# An antibody Fv against an Acinetobacter HPt domain protein

The starting design was an antibody Fv set against a largely helical surface of an HPt domain-containing protein from the Acinetobacter calcoaceticus/baumannii complex. All structures and binding effects here were computed, and would need confirming by experiment.

Target sequence: MYKDFIINQIESSIKNMEDALSLDSKFNQQRQLNETMHYAKGLVTGLGLANVIDLNEYKMYIEDISDQHSALLEKIASNVLGKV

Starting design: VH: QVQLQQSDAELVKPGASVKISCKASGYGINVSFMHWVKQKPEQGLEWIGYINITRGKAKYNEKFKGKATLTADKSSSTAYMQLNSLTSEDSAVYFCKMNSDGYWGQGTTLTVSS VL: DIVMTQSQKFMSTSLGNRVSVTCKASQNINRYVAWFQQKPGQSPKTLIYSASNRYSGVPDRFTGSGSGTDFTLTINNVQSEDLAEYFCQQSSDFPLTFGGGTKLEIK

Folding the sequences together gives this model.
């Protein structure tokens, strides 16, 4: 298994959560954020079960996804900051 | 291929502080986590902690809390480790390492001499 | 903290032989072990992750095995460039911890 490709897929899925901020309403932003978060968690969990990332990597990425979600949710809640 | 380039060797006096850098470059898209490892001759390797470069959030080995401070500059893909209140016990080669089992930097030798 | 023990500090062998470097964890760590190679004067290089997965660019004469507490790095058909120190690392829990290393000499 090509480890660098696997890591790139995980990190891209976490970065893609930011795409929610480009949508036109708080409802759409929150929905997209939740969908992309679940995708990222599913990917990381599946790769952990497949033994292509180890347990410390799984823990680190799950925490990162959770932190990203919280940060982006805070930005969405701030109507002034969420308007671009 | 990702490469990790560390800052040059340091010779410092006891009680001083030093800041070691580790820059990620090359073909590689996302360097999210940078680990730091200490190697003394004969004593092997000790994990210091990691930093999430994107978030600036760090996790430390309890042994190194207060000694090491990890920071990052997301825009330059550079991680930093500051070592405080230096003593001869801090003389070692310090490595950055991409992820828990990824690529290693070339090492930065720190010599603390009175 | 999880203690990783490499009971042999030195091993000596001849070209073409098979050698096994062992590593023992103080508790069950499933298969969350990595192996590194450090040649004299160089930084470490990752060989194996998750007990048995070769990192990209690592020759297939390096194989990892084991689970639970006992782990082995096997080097088949030893080459002169395999002169190095070999370390295991557990990746099950923080703090990450390393074995003490095994230096391989080649006659």
């Amino acid at each position: 298994m090509y480890k660098d490709f696997i890591i790139n897929q995980i990190e891209s899925s976490i970065k893609n959560m930011e795409d929610a901020l480009s949508l036109d309403s708080k409802f759409n932003q929150q929905r997209q954020l939740n969908e992309t978060m679940h995708y990222a968690k599913g990917l990381v969990t599946g790769l952990g079960l497949a033994n292509v990332i180890d347990l410390n990597e799984y823990k680190m990425y799950i925490e990162d996804i959770s932190d990203q979600h919280s940060a982006l949710l805070e930005k969405i809640a701030s109507n002034v900051l969420g308007k671009v | 291929q990702v490469q990790l380039q560390q800052s040059d060797a340091e010779l410092v006096k006891p009680g001083a502080s030093v800041k070691i850098s580790c820059k990620a470059s090359g073909y590689g898209i996302n360097v999210s986590f940078m680990h730091w490892v200490k190697q003394k001759p004969e004593q092997g390797l000790e994990w210091i902690g990691y930093i999430n470069i994107t978030r600036g959030k760090a996790k430390y080995n309890e042994k190194f809390k207060g000694k090491a401070t990890l920071t990052a500059d997301k825009s330059s893909s550079t991680a930093y480790m500051q070592l405080n209140s230096l003593t001869s016990e801090d003389s070692a080669v310090y490595f950055c390492k991409m992820n828990s089992d990824g690529y290693w930097g070339q090492g930065t030798t720190l010599t603390v001499s009175s | 903290d999880i203690v990783m023990t490499q009971s042999q500090k030195f091993m000596s062998t001849s070209l073409g032989n098979r050698v096994s470097v062992t590593c023992k964890a103080s508790q069950n760590i499933n298969r969350y072990v990595a192996w590194f190679q450090q040649k004299p004067g160089q930084s470490p290089k990752t060989l194996i992750y998750s007990a048995s997965n070769r990192y990209s660019g690592v020759p297939d004469r390096f194989t990892g095995s084991g689970s639970g507490t006992d782990f082995t790095l096997t080097i088949n058909n030893v080459q002169s460039e395999d002169l190095a120190e070999y370390f295991c690392q557990q990746s099950s829990d923080f703090p990450l911890t390393f074995g003490g290393g095994t230096k391989l000499e080649i006659k």

Residues are numbered sequentially along each chain, not by an antibody scheme. Binder residues are marked heavy or light.

Heavy Phe33 lay against target Met60, Tyr61 and Asp64, while heavy Arg55 and Lys57 formed salt bridges with the target's acidic stretch of Glu63, Asp64 and Asp67. Heavy CDR3 reached target Lys3, Asp4 and Asn56, and light CDR3 ran alongside target residues 54 to 60. Each trial was compared with the parent, the best design up to that point.

## Trial 1: Heavy Ser100→Asp

With heavy Ser100→Asp, predicted affinity fell far below the parent's. The CDR3 serine had hydrogen-bonded to target Asn56, but the variant could not be placed reliably on the target. A new negative charge near target Asp54 and Glu57 may have been repelled.

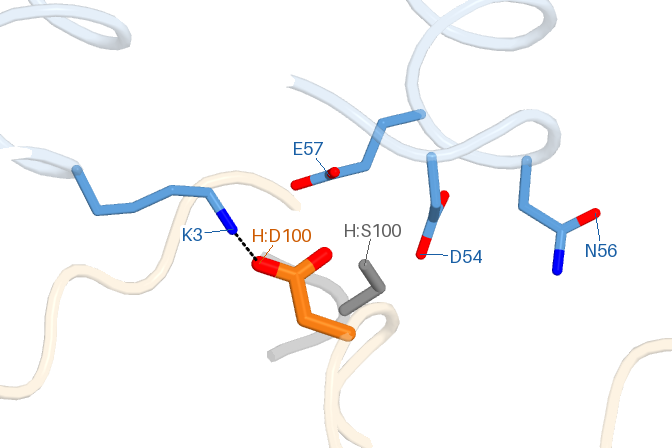
Heavy Ser100→Asp beside target Lys3, Asp54, Asn56 and Glu57, with the old side chain gray, the new one orange and target residues blue. Only one of the repeated predictions is pictured each time, with dashes for its possible hydrogen bonds; the text follows the consensus of the predictions, so the two can differ.

## Trial 2: Heavy Phe33→Asn

Of the parent and the heavy Phe33→Asn variant, the parent was the better predicted binder. In CDR1, asparagine still touched target Met60 and hydrogen-bonded to Tyr61, but no longer lay against Asp64. Heavy Asn52 and Arg55 gave up hydrogen bonds to target Asp64 and Gln68 and engaged Glu11. The new polar contacts apparently could not replace the ring's broad surface.

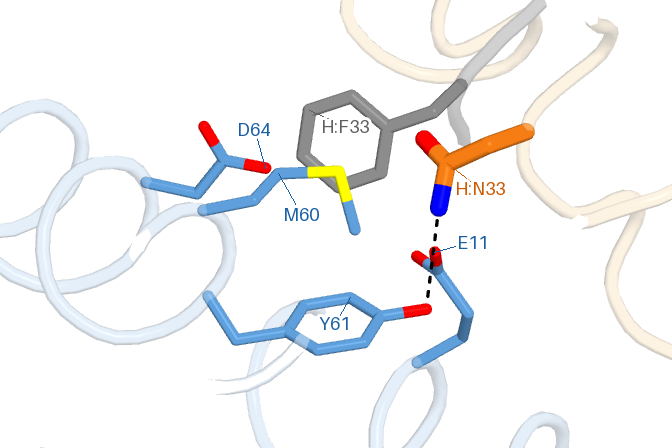
Heavy Phe33→Asn with target Glu11, Met60, Tyr61 and Asp64.

## Trial 3: Heavy Ser32→Arg and light Tyr55→Glu

Once heavy Ser32→Arg and light Tyr55→Glu were introduced, modelled binding was about as tight as before, and the parent stayed. In heavy CDR1, arginine traded serine's hydrogen bonds to target Glu11 for salt bridges with Glu11 and Asp64. In light CDR2, glutamate lost tyrosine's contacts with target Lys3 and Asp4. A gain may have cancelled a loss, but neither replacement was tested alone.

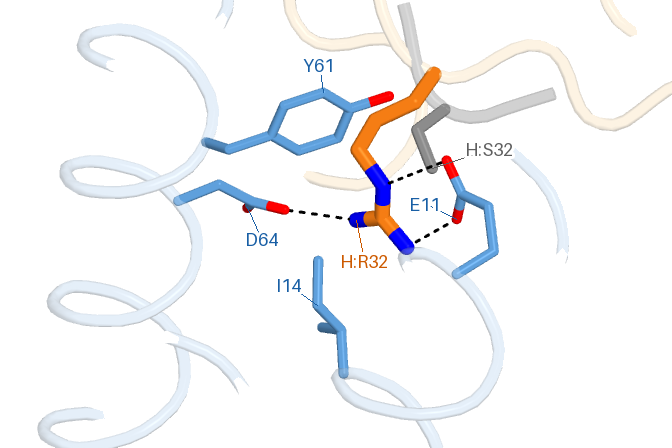
Heavy Ser32→Arg with target Glu11, Ile14, Tyr61 and Asp64.

## Trial 4: Heavy Arg55→Leu

On this prediction, heavy Arg55→Leu made binding weaker. The CDR2 arginine had formed a salt bridge with target Asp64, rested against Asp67 and hydrogen-bonded to Gln68. Leucine only grazed them, probably because it offered this polar patch neither charge nor hydrogen-bond donors.

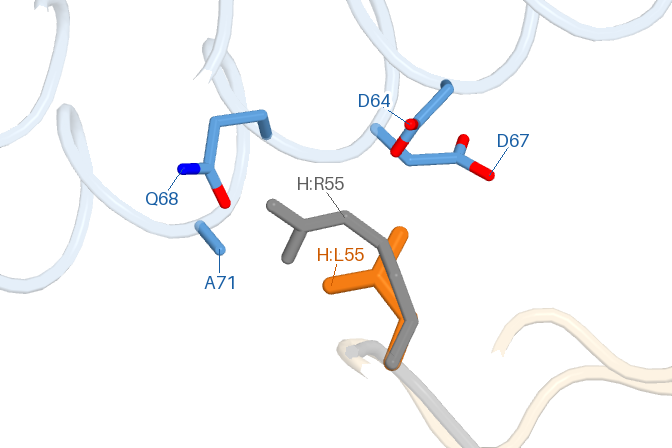
Heavy Arg55→Leu with target Asp64, Asp67, Gln68 and Ala71.

## Trial 5: Light Ser92→Thr

Light Ser92→Thr raised predicted affinity, and the variant became the parent. Both residues hydrogen-bonded to target Lys59 through their backbone, so the contacts did not explain the gain. Threonine's branched side chain may have steadied light CDR3.

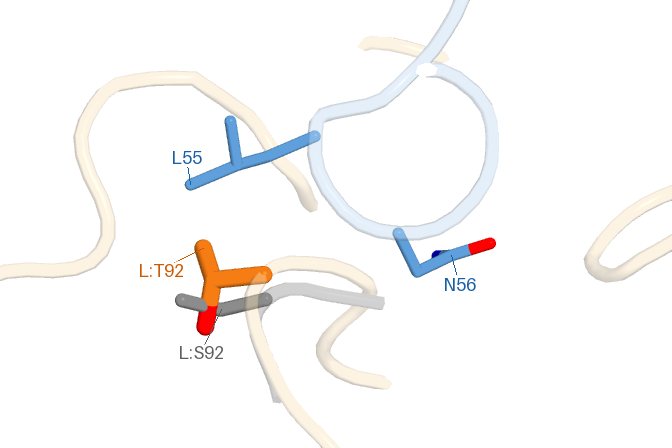
Light Ser92→Thr with target Leu55 and Asn56.

## Trial 6: Heavy Tyr103→Glu

Between the parent and the heavy Tyr103→Glu variant, the prediction favored the parent by a wide margin. At the end of CDR3, tyrosine had rested on target Asp4 and hydrogen-bonded to it. Glutamate made no lasting contact, plausibly because the two carboxylates repelled each other.

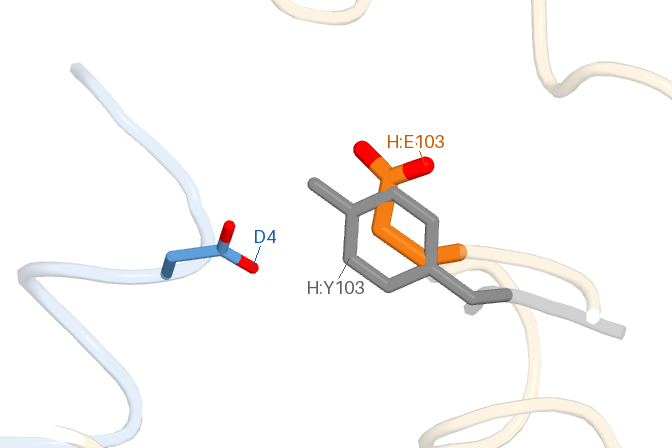
Heavy Tyr103→Glu with target Asp4.

## Trial 7: Heavy Asp101→Tyr

With heavy Asp101→Tyr in place, the binder was predicted to be neither tighter nor weaker, and the parent was kept. The CDR3 aspartate had paired with target Lys3 but also sat near the like charges of Asp54 and Glu57. Tyrosine gave up both attraction and repulsion, perhaps an even trade, and lay against target Asp4.

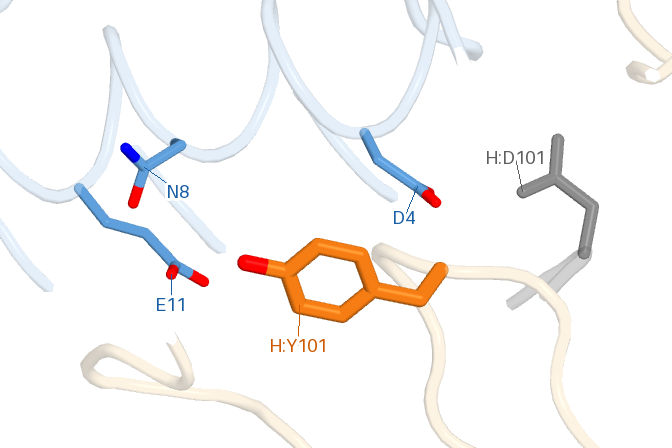
Heavy Asp101→Tyr with target Asp4, Asn8 and Glu11, the old binder superimposed on the new pose.

## Trial 8: Heavy Ser32→Tyr

By the computed estimate, heavy Ser32→Tyr weakened binding. Serine had touched target Glu11 in this parent, and tyrosine kept that contact while adding a hydrogen bond to Asp64. The contacts did not account for the loss, a reminder that an added bond need not help.

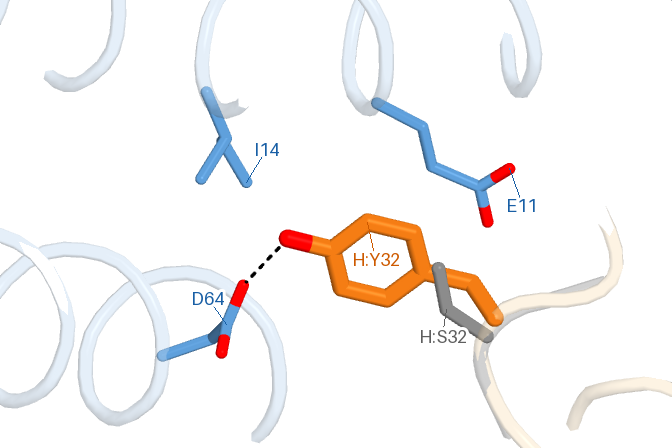
Heavy Ser32→Tyr with target Glu11, Ile14 and Asp64.

## Trial 9: Light Ser91→Gly

After light Ser91→Gly, predicted affinity improved, and this variant became the parent. Serine's hydrogen bond to target Asp54 disappeared, but glycine bonded backbone to backbone with target Leu55 as well as Asn56. Light Asp93 also gained a backbone hydrogen bond to target Asn56. Removing the side chain probably let light CDR3 fit the target's main chain more closely.

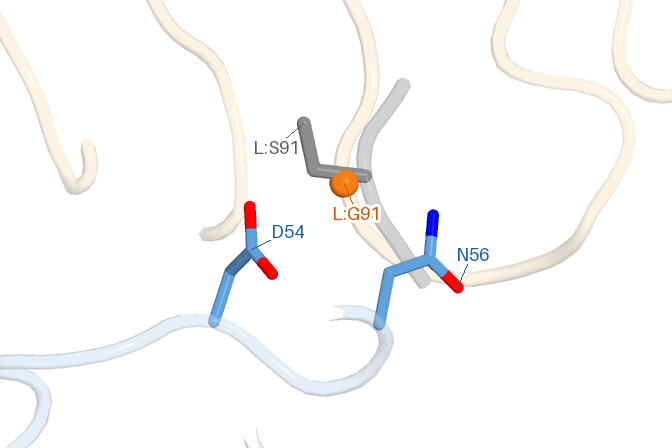
Light Ser91→Gly with target Asp54 and Asn56.

## Trial 10: Heavy Arg55→Ile

Of the parent and the heavy Arg55→Ile variant, the parent was by far the better modelled binder. Isoleucine touched only target Asp67, losing the salt bridge to Asp64 and the hydrogen bond to Gln68. As with leucine, a hydrocarbon side chain seemed a poor match for this acidic surface.

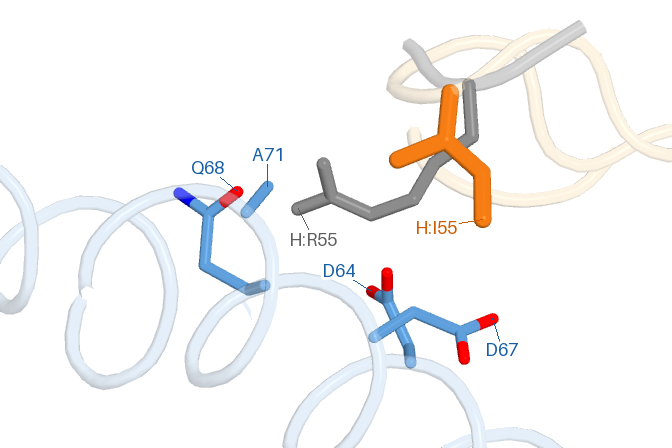
Heavy Arg55→Ile with target Asp64, Asp67, Gln68 and Ala71.

## Trial 11: Light Phe94→Thr

Once light Phe94→Thr was introduced, expected binding was about the same, and the replacement was not kept. The CDR3 ring had lain against target Asn56 and Met60, whereas threonine merely brushed Asn56. This aromatic contact apparently contributed less than that of heavy Phe33.

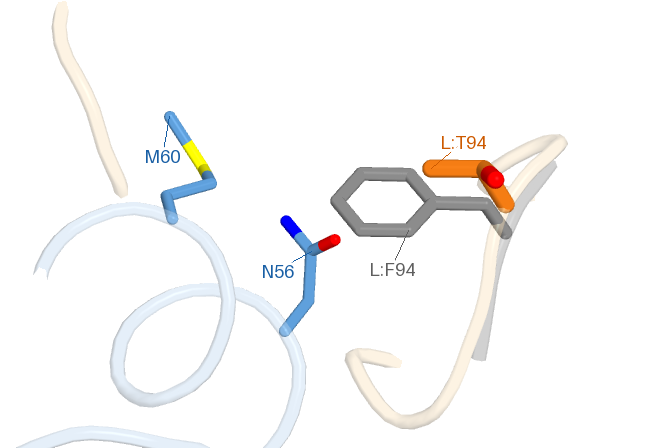
Light Phe94→Thr with target Asn56 and Met60.

## Trial 12: Heavy Asp101→Asn

On this prediction, heavy Asp101→Asn made little difference to binding, so the parent stood. The neutral amide lost both the salt bridge to target Lys3 and the unfavorable approach to Glu57, and touched Asp4 instead. Like tyrosine, it suggested that the charge here brought little net benefit.

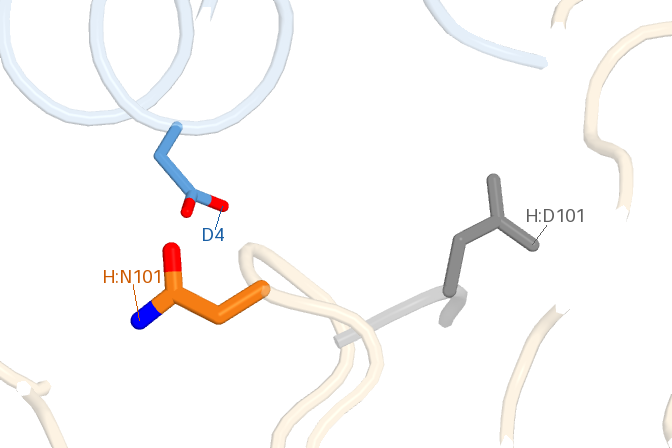
Heavy Asp101→Asn with target Asp4, the old binder superimposed on the new pose.

## Trial 13: Heavy Phe33→Val

With heavy Phe33→Val, computed affinity dropped below the parent's. Valine reached target Met60 but not Tyr61 or Asp64, and heavy His35 and light Phe94 lost their own contacts with Met60. Taken with the asparagine result, this suggested that the site needed the ring's size and shape, not hydrophobicity alone.

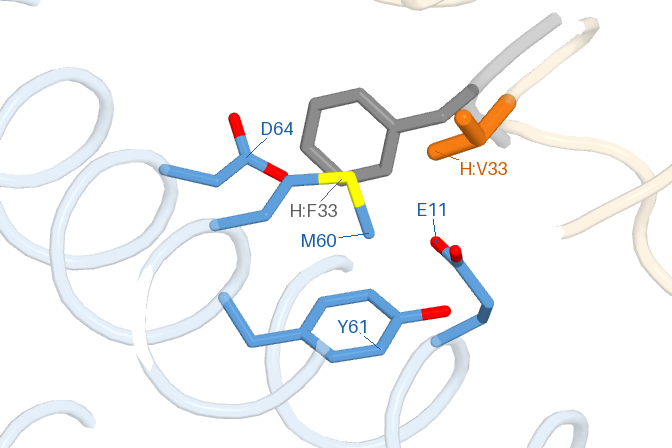
Heavy Phe33→Val with target Glu11, Met60, Tyr61 and Asp64.

## Trial 14: Heavy Asn52→Glu

Set against the heavy Asn52→Glu variant, the parent was predicted to bind better. The CDR2 asparagine had hydrogen-bonded to target Asp64. Glutamate put a negative charge beside that same carboxylate, probably turning an attraction into a repulsion.

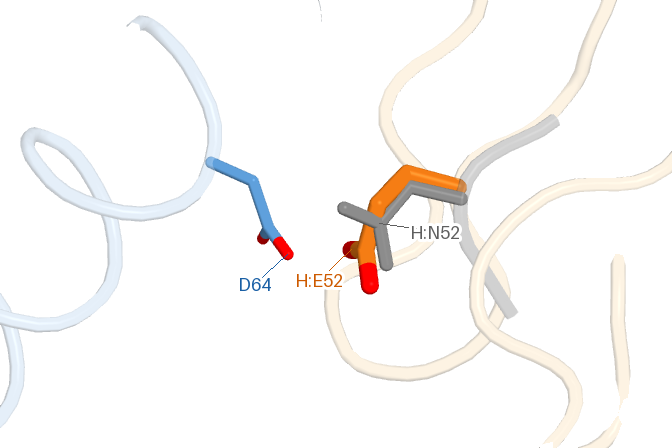
Heavy Asn52→Glu with target Asp64.

## Trial 15: Light Gly91→Glu and light Asp93→Leu

Once light Gly91→Glu and Asp93→Leu were introduced, the design became a far weaker predicted binder. Glutamate pressed a like charge against target Asp54, and glycine's backbone bond to Leu55 was lost. Leucine gave up aspartate's salt bridge to target Lys59 and its backbone bond to Asn56. Either replacement could have been responsible, or both.

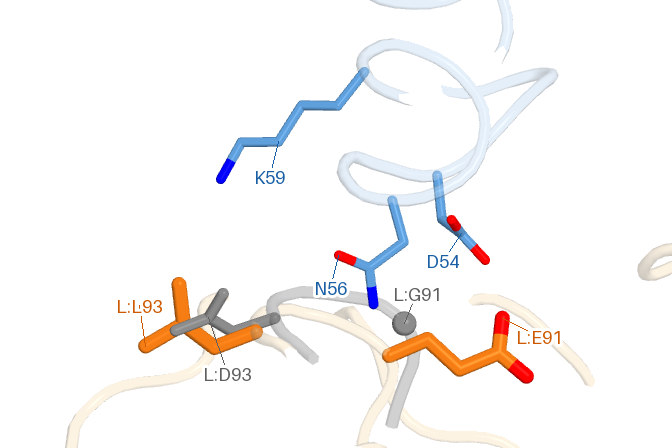
Light Gly91→Glu and Asp93→Leu with target Asp54, Asn56 and Lys59.

## Trial 16: Heavy Asn99→Tyr and heavy Asp101→Leu

By this prediction, heavy Asn99→Tyr and Asp101→Leu together strengthened binding, and the variant became the parent. Asparagine had hydrogen-bonded to target Tyr61, whereas tyrosine bonded to Asp54 and Asn56 and also lay against Glu57 and Met60. Leucine exchanged the salt bridge to target Lys3 and the like charge near Glu57 for contact with Asp4 and Ile7. Heavy CDR3 seemed to fit more fully with less repulsion, though neither replacement could be credited alone.

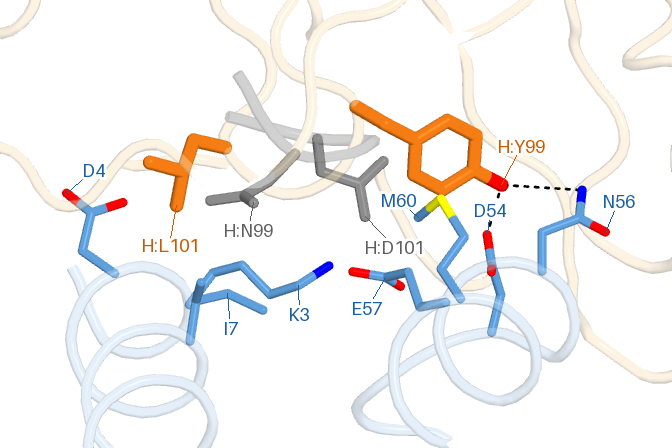
Heavy Asn99→Tyr and Asp101→Leu with target Lys3, Asp4, Ile7, Asp54, Asn56, Glu57 and Met60.

## Trial 17: Heavy Ile29→Leu

With heavy Ile29→Leu, predicted affinity stayed near the parent's, and the replacement was not adopted. Neither CDR1 residue made lasting contact with the target, so little change from so similar a side chain was unsurprising.

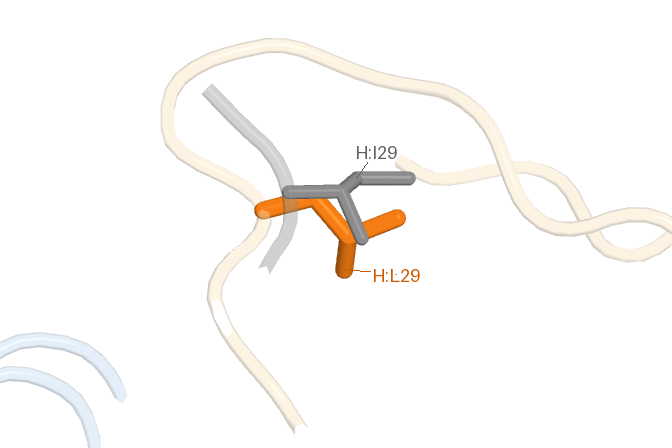
Heavy Ile29→Leu, with no target residue near enough to be drawn.

## The final design and the target's preferences

The best design came from trial 16 and carried light Ser91→Gly and Ser92→Thr with heavy Asn99→Tyr and Asp101→Leu. It was predicted to bind far better than the starting design, with a confidently modelled interface.

Final design: VH: QVQLQQSDAELVKPGASVKISCKASGYGINVSFMHWVKQKPEQGLEWIGYINITRGKAKYNEKFKGKATLTADKSSSTAYMQLNSLTSEDSAVYFCKMYSLGYWGQGTTLTVSS VL: DIVMTQSQKFMSTSLGNRVSVTCKASQNINRYVAWFQQKPGQSPKTLIYSASNRYSGVPDRFTGSGSGTDFTLTINNVQSEDLAEYFCQQGTDFPLTFGGGTKLEIK

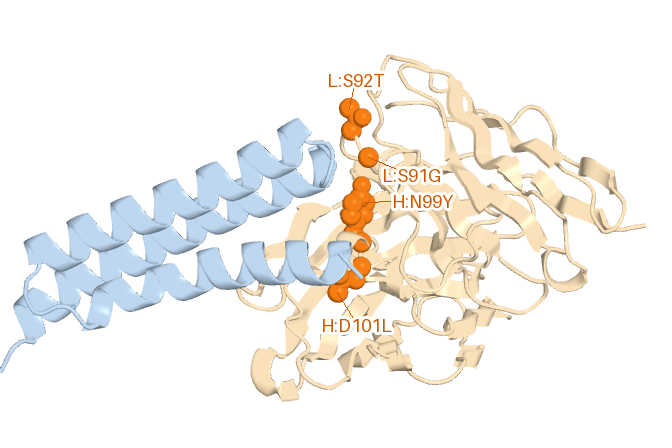
The whole final complex, with the target pale blue, the binder pale orange and side chains that differ from the start as orange spheres.

The predictions favored a large aromatic ring at heavy 33, covering target Met60 and Tyr61, and hydrogen-bond donors facing Asp64: asparagine at heavy 52 and positively charged arginine at heavy 55. They favored glycine at light 91 and threonine at light 92, where the binder's backbone met target Leu55, Asn56 and Lys59. In heavy CDR3, they favored tyrosine at 99 and leucine at 101 as a pair, flanking serine at 100. Light 94 and heavy 29 and 101 tolerated the single replacements tried.

The predictions disfavored smaller side chains at heavy 33, aliphatic ones at heavy 55 and tyrosine at heavy 32. Most consistently, they argued against adding negative charge near this target's carboxylates, as at heavy 52, 100 and 103, and possibly light 91.